The target is the YopX protein from Flavobacteriia: MMIDQKNKYRLRLNSRIIGYAEETEDGLLFKGREPLWWMRGKPNYSQIDKFVGIQDKFHRDIYENDLVNYRLNAASQMRKGIILLDEKEKSFGILDLESKHFTHLFLGEICLFNSEKMEIYSHLFNHPELENKFNKL

The starting nanobody, numbered sequentially along its chain: QVQLVESGGGLVQAGGSLRLSCAASGIQLLDFFLAWYRQDPGKQRALVARIRVRGRETYDDSVKGRFTISRDNAKNTVHLQMNSLKPEDTAVYYCNASNKAYGEDYWGQGTQVTVSS

A model of the two together, with the target as the first chain:
Amino acid sequence: MMIDQKNKYRLRLNSRIIGYAEETEDGLLFKGREPLWWMRGKPNYSQIDKFVGIQDKFHRDIYENDLVNYRLNAASQMRKGIILLDEKEKSFGILDLESKHFTHLFLGEICLFNSEKMEIYSHLFNHPELENKFNKL
Amino acid sequence: QVQLVESGGGLVQAGGSLRLSCAASGIQLLDFFLAWYRQDPGKQRALVARIRVRGRETYDDSVKGRFTISRDNAKNTVHLQMNSLKPEDTAVYYCNASNKAYGEDYWGQGTQVTVSS
Repeated sequence: MMIDQKNKYRLRLNSRIIGYAEETEDGLLFKGREPLWWMRGKPNYSQIDKFVGIQDKFHRDIYENDLVNYRLNAASQMRKGIILLDEKEKSFGILDLESKHFTHLFLGEICLFNSEKMEIYSHLFNHPELENKFNKL
Repeated sequence: QVQLVESGGGLVQAGGSLRLSCAASGIQLLDFFLAWYRQDPGKQRALVARIRVRGRETYDDSVKGRFTISRDNAKNTVHLQMNSLKPEDTAVYYCNASNKAYGEDYWGQGTQVTVSS
């Protein structure tokens, strides 16, 4: 598993993913979803989701507001959770949908989860009932 | 058409506090680096505090622990909370929003902060 410390973002207009961006020393560099996206100018979006620094078992980047199947170790049953920012600690973690326990992804620079333990199955912004219940820590 | 408008400056006694605010129109701040700069007479503007999009805050060494930059993307504002003010904090403070990868660099008109002993 690779910890990618790039500051990358997923750009949204509500539930619609518009594109992605990477932070540079000079600001955000936008990347569109279609060919020749740079010719259309800066996209219209109103939300950003931050890349949390790790990938799931299919090598997909995990972003804030992703819904994941996850387990704490190889012997544990798979559970469902939401990738959220703990505003107090400024650290990402998983809020379990059933137990409501919050587990941080990192201890310092050490990632507590490898990619084999997580799989993205949806996004919070596609589930209004969950969004209303678990939007905030 | 882009406009950044600072407010919250003024005269305050040493040891006091001020909260500077900067409201943007014509742009959305959520994807900008935001900063507060100060300018002393005859000098170039100097960085006081910067906040990246979702990243870390950076501060000039002289204000660490006393000043806090924050952003409110929903209200399209950036703020500078200035605590334990000293006479040497006296300056004109400017709000800045930048994304230099696309040549965007916007400045407010400045707000005077004066700290008396």

All structures and binding effects here are computed, not measured.

Now, when it comes to F33L, predicted binding gets far worse than for the starting design, which remains the current lead. In CDR1, the binder's Phe33 rests against the target's Glu23 and Gly27. Leucine is also hydrophobic but may lack the flat face needed to lie over a glycine-containing loop. The candidate cannot be placed reliably, so its contacts are unknown.

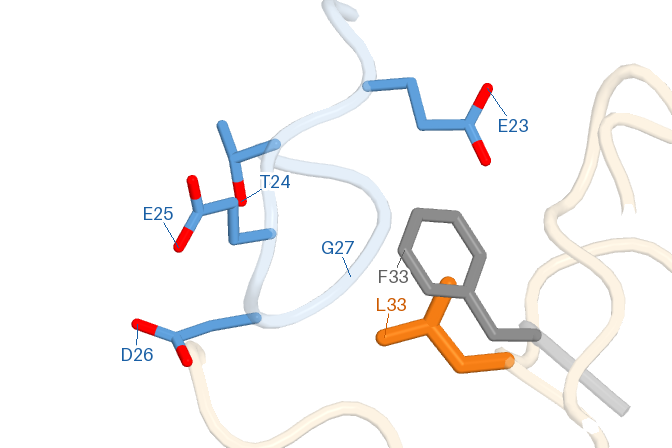
F33L, with the old side chain in gray, the new one in orange and target residues Glu23 to Gly27 in blue. These views use one predicted model apiece and draw its polar contacts as dashes; the text goes by what most predictions agree on, which may be fewer bonds.

The verdict on R52K is essentially unchanged predicted binding, and the mutation is not kept. Arg52 in CDR2 forms salt bridges with the target's Glu23 and Glu25. Lysine still lies against Glu23 but makes neither bridge, suggesting that a long, positive side chain near these acids is enough.

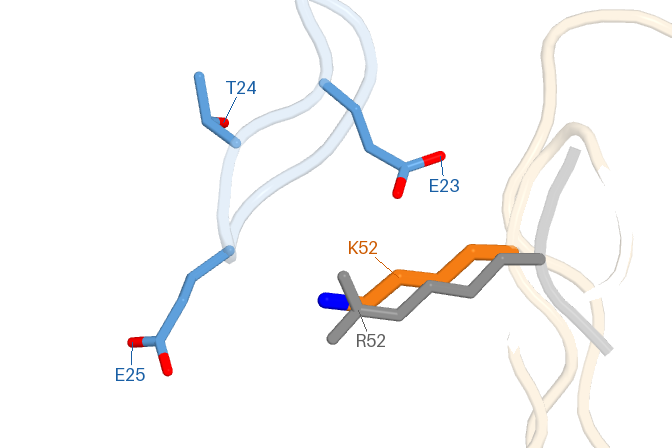
R52K beside target residues Glu23, Thr24 and Glu25.

As a result of Y102T, much predicted affinity is lost, and the current lead stands. Tyr102 in CDR3 covers the target's Leu29 and Phe30 and hydrogen-bonds to the Phe30 backbone. Threonine keeps a hydroxyl but is probably too short to do either job, although no dependable model of the complex emerges.

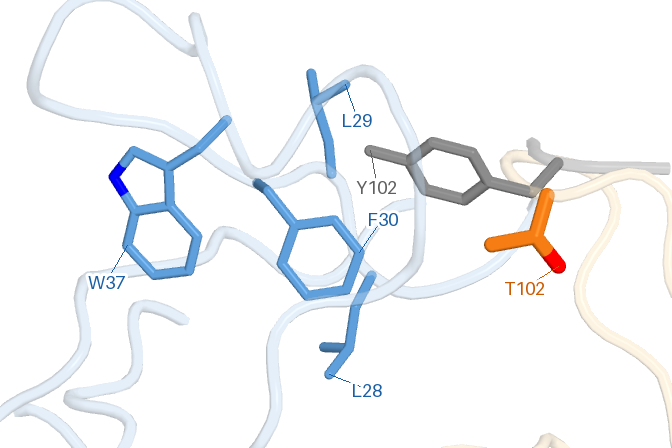
Y102T near target residues Leu29, Phe30 and Trp37.

When it comes to D31T, predicted binding gets better, making this candidate the current lead. Asp31 in CDR1 contacts the target's Phe30 and Tyr45, hydrogen-bonds to Tyr45 and forms a salt bridge with Lys42. Threonine gives up the bridge, keeps the rest and also reaches target Leu28. A neutral side chain with a methyl group plausibly suits these hydrophobic surroundings better than a carboxylate.

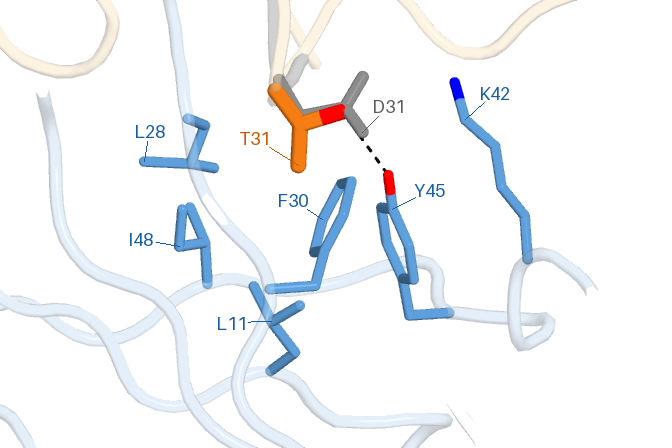
D31T among target residues Leu28, Phe30, Lys42 and Tyr45.

The verdict on T31D+R52L is sharply reduced predicted binding, and both mutations are dropped. The first undoes the gain at binder position 31, while the second removes the charge facing the target's Glu23 and Glu25. With no trustworthy placement and no candidate carrying R52L alone, the leucine's share of the loss is uncertain.

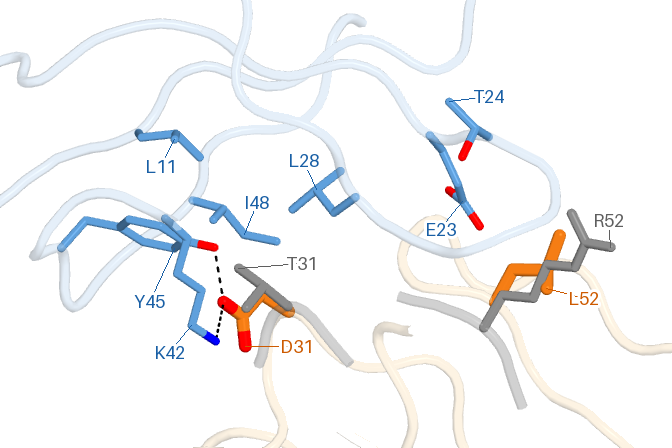
T31D+R52L with target residues Glu23, Leu28, Lys42 and Tyr45.

As a result of Q28W+L30T+Y102W, modelled affinity falls steeply, and none is kept. The binder's Gln28 only grazes target Tyr45, whereas Trp28 lies along Lys42, Pro43 and Asn44 and hydrogen-bonds to the Pro43 backbone. The binder's Thr30 loses most of leucine's contact with the target stretch from Tyr45 to Ile48. Its Trp102 still covers target Leu29 and Phe30, but the backbone hydrogen bond moves from Phe30 to Leu28. In CDR2, Val53 and Arg54 lose packing against target Tyr9 and Lys50, respectively, so the combination may shift the whole binder.

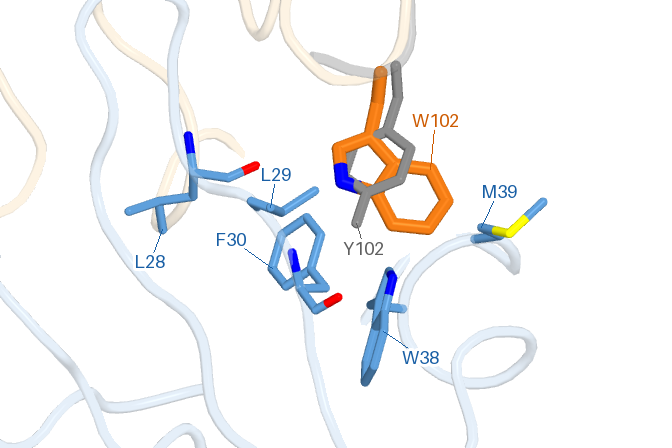
Y102W near target residues Leu28, Leu29 and Phe30, with the old binder laid onto the new pose.

Now, when it comes to R54A, predicted binding gets worse, and the current lead is retained. Arg54 in CDR2 lies against the target's Tyr9 and Lys50 and forms a salt bridge with Glu64. Alanine instead touches target Asn7, and its backbone hydrogen-bonds to Tyr9 and Glu23. The binder's Val53 backbone also bonds to Glu23, while its Arg52 loses the bridge to that residue. The new bonds apparently do not repay the lost packing and charge pairing.

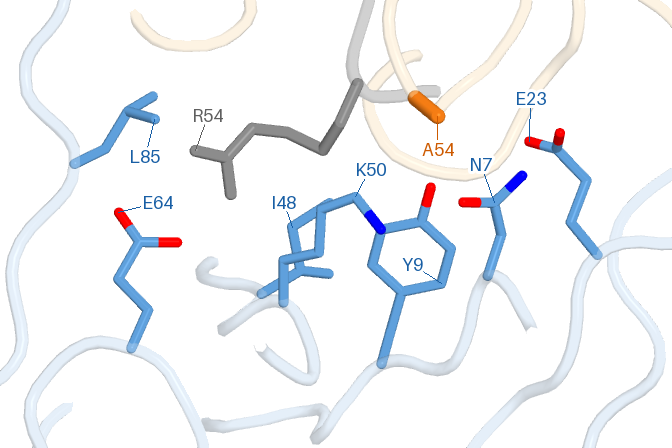
R54A among target residues Asn7, Tyr9, Glu23, Lys50 and Glu64.

The verdict on R54S+Y106T is improved predicted binding, and the pair enters the current lead. The binder's Ser54 trades contacts just as alanine does, with the same changes at its neighbors Arg52 and Val53, but its hydroxyl adds a hydrogen bond to target Glu23. That bond could explain why serine fares differently. Position 106 in CDR3 has no lasting target contact before or after, yet an indirect contribution cannot be excluded.

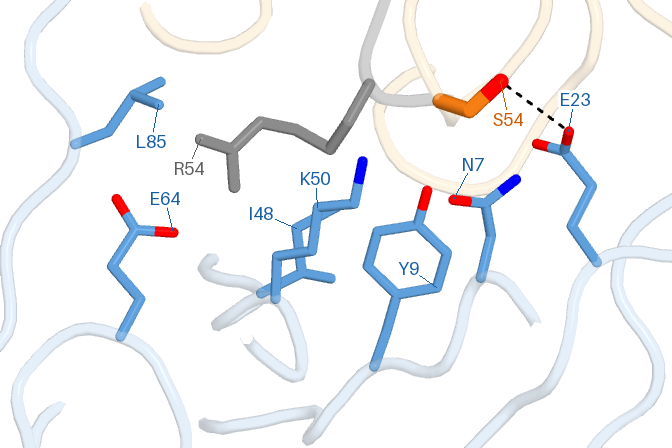
R54S among target residues Asn7, Tyr9, Glu23, Lys50 and Glu64.

As a result of L30T, predicted affinity is lost, and the candidate is set aside. Leu30 in CDR1 spans the target's Tyr45, Gln47 and Ile48, while threonine reaches only Ile48. The shorter, more polar side chain probably buries less of this surface.

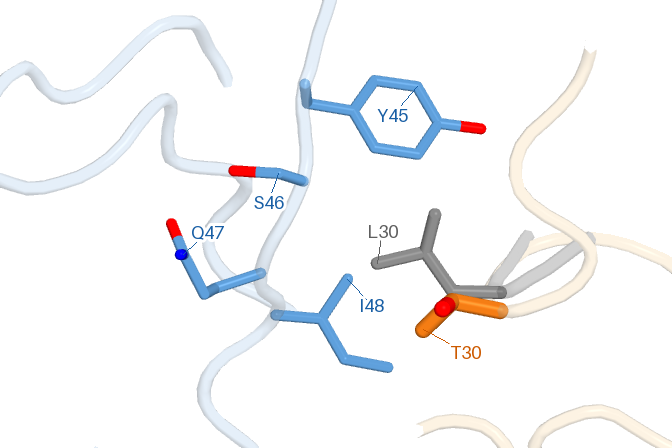
L30T beside target residues Tyr45 to Ile48.

When it comes to N99M+Y102W, predicted binding gets much worse, and neither mutation is kept. Asn99 in CDR3 sits against the target's Gly27 and Leu28 and hydrogen-bonds to the Leu28 backbone, a role methionine is poorly equipped to fill. The binder's Tyr102, here also touching target Trp38, gives way to a larger ring that may disturb its bond to the Phe30 backbone. The complex is too uncertain to show which change matters more.

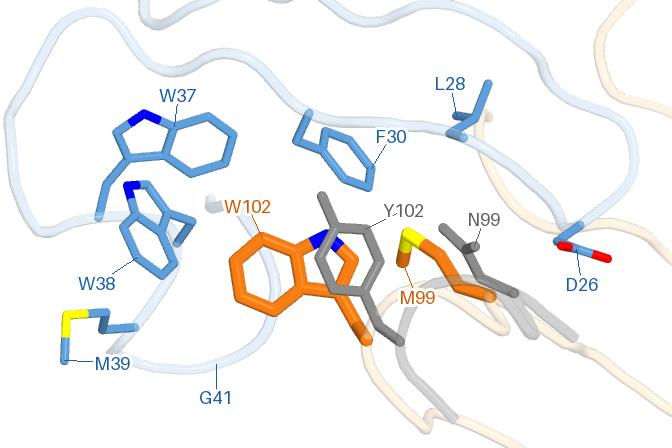
N99M+Y102W with target residues Asp26, Leu28, Phe30 and Trp38.

The verdict on F32S+F33I+V53P is greatly reduced predicted binding, leaving the current lead in place. The binder's Phe32 only brushes target Lys42, but its Phe33 rests on Glu23 and Gly27. Its Val53 contacts target Tyr9 and Leu28 and makes a backbone hydrogen bond to Glu23. Isoleucine removes an aromatic face, and proline has no backbone amide hydrogen to donate. Either could hurt, but no reliable structure is available and the mutations cannot be separated.

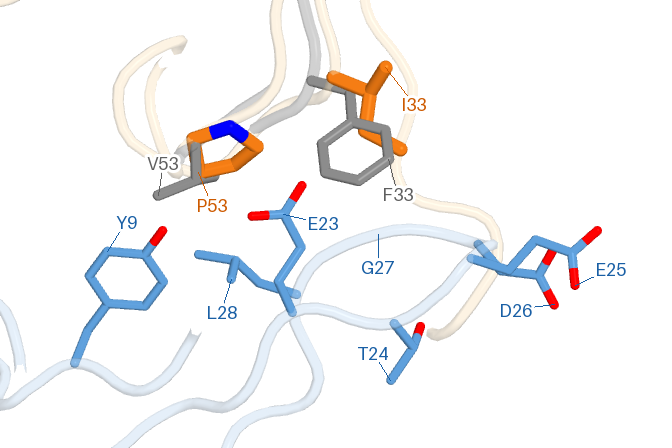
F33I+V53P with target residues Tyr9, Glu23, Gly27 and Leu28.

As a result of R52L+V53T, computed affinity drops heavily, and both are discarded. The binder's Leu52 still touches target Glu23 but loses arginine's salt bridge with Glu25. Its Thr53 keeps valine's contacts and adds hydrogen bonds to target Tyr9 and Glu23. Placing a hydrocarbon beside acids, or a hydroxyl against target Leu28, may cost more than those bonds return.

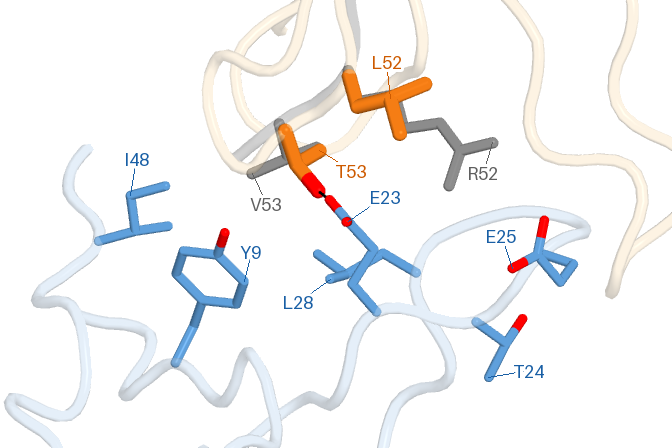
R52L+V53T with target residues Tyr9, Glu23, Glu25 and Leu28.

Now, when it comes to L30T+R56K+E104N, predicted binding gets better, and all three pass into the current lead. In CDR3, Asn104 replaces glutamate's salt bridge to target Lys42 with a hydrogen bond to the Arg40 backbone. The binder's Tyr102 gains contact with target Arg40 and Gly41, and its Phe33 with Asp26, although its Thr31 loses the hydrogen bond to Tyr45. Binder position 56 makes no steady contact either way, and Thr30 again reaches only target Ile48. Since L30T alone is unfavorable, closer seating of CDR3 through Asn104 is a plausible explanation, though no candidate isolates it.

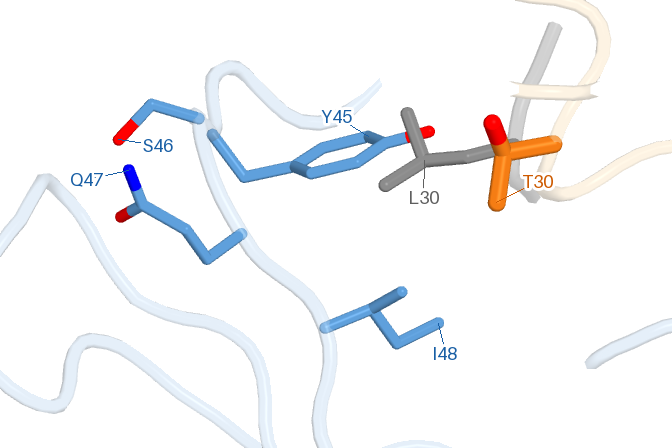
L30T beside target residues Tyr45 to Ile48.

The verdict on Q28K+F33Y+K100N is far weaker predicted binding, so the current lead holds. In that lead, the binder's Gln28 lies against target Tyr45 and bonds to its backbone, Phe33 covers target Glu23 and Glu25 to Gly27, and Lys100 rests on target Asp26. Tyrosine's hydroxyl might crowd this loop, and asparagine removes a positive charge near it. Without a credible placement, both ideas remain conjecture.

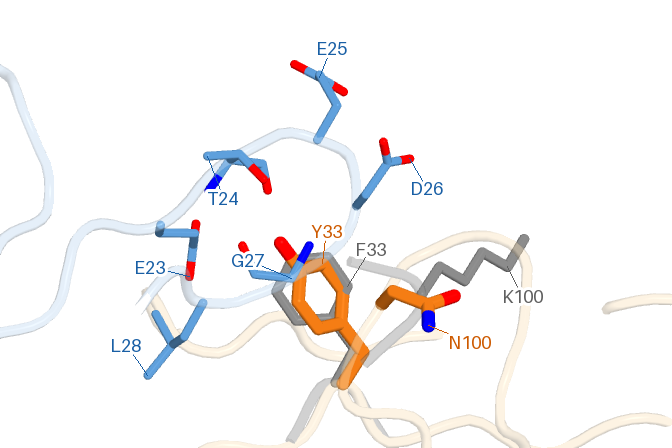
F33Y+K100N near target residues Glu23 to Leu28, with the candidate laid onto the earlier design's pose.

As a result of F32I+K100R, a great deal of predicted affinity is lost, and neither is adopted. The binder's Ile32 loses phenylalanine's faint contact with target Gly41 and Lys42. Its Arg100 keeps the backbone hydrogen bond to target Asp26 but no longer packs there. Meanwhile, the binder's Thr31 regains its bond to target Tyr45, and Asn99 its packing against target Leu28. These modest changes do not explain so large a loss.

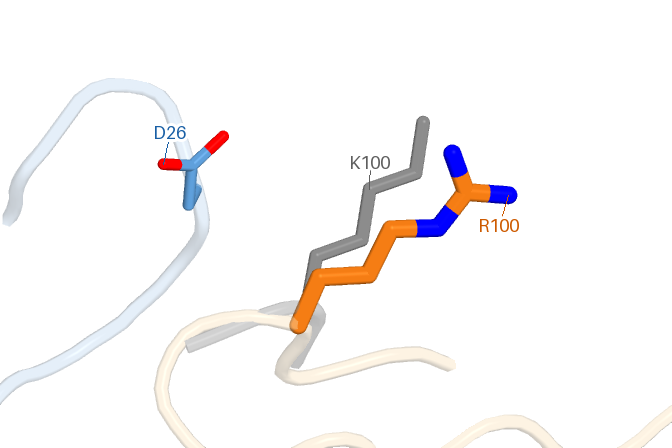
K100R beside target residue Asp26.

The best design carries L30T+D31T+R54S+R56K+E104N+Y106T, has a confidently modelled interface and is predicted to bind far better than the start: QVQLVESGGGLVQAGGSLRLSCAASGIQLTTFFLAWYRQDPGKQRALVARIRVSGKETYDDSVKGRFTISRDNAKNTVHLQMNSLKPEDTAVYYCNASNKAYGNDTWGQGTQVTVSS

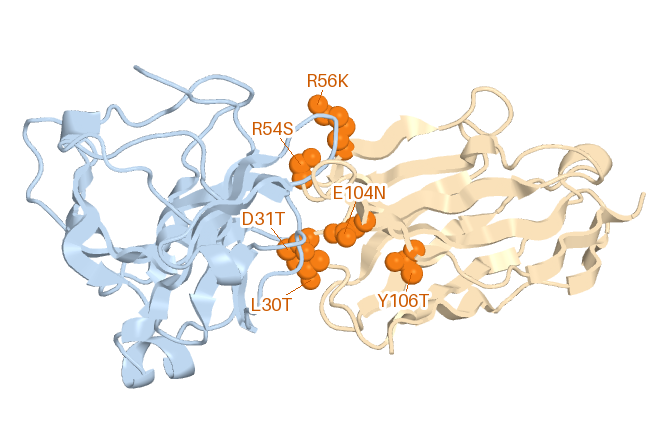
The final complex, with the target pale blue, the binder pale orange and side chains that differ from the start as orange spheres.

The predictions favor a binder that grips the target from Glu23 to Phe30 through aromatic packing and hydrogen bonds to exposed backbone. On the binder, that means Phe33 over the acidic loop, Tyr102 on target Leu29 and Phe30, Asn99 bonding to target Leu28, and the Lys100 and Ala101 backbones bonding to target Asp26. Binder position 31 prefers threonine to aspartate, and position 52 accepts arginine or lysine, with Val53 alongside on target Tyr9 and Leu28. Small polar residues at binder positions 54 and 104 are favored, though only shown in combinations.

The predictions argue against removing the rings at binder positions 33 and 102, and against L30T or R54A alone. Leu52, Trp102 and replacements at binder positions 28, 32, 53, 99 and 100 appear only in unfavorable combinations, so they call for caution. Salt bridges to the target's Lys42 and Glu64 appear expendable when close packing or suitable hydrogen bonds take their place.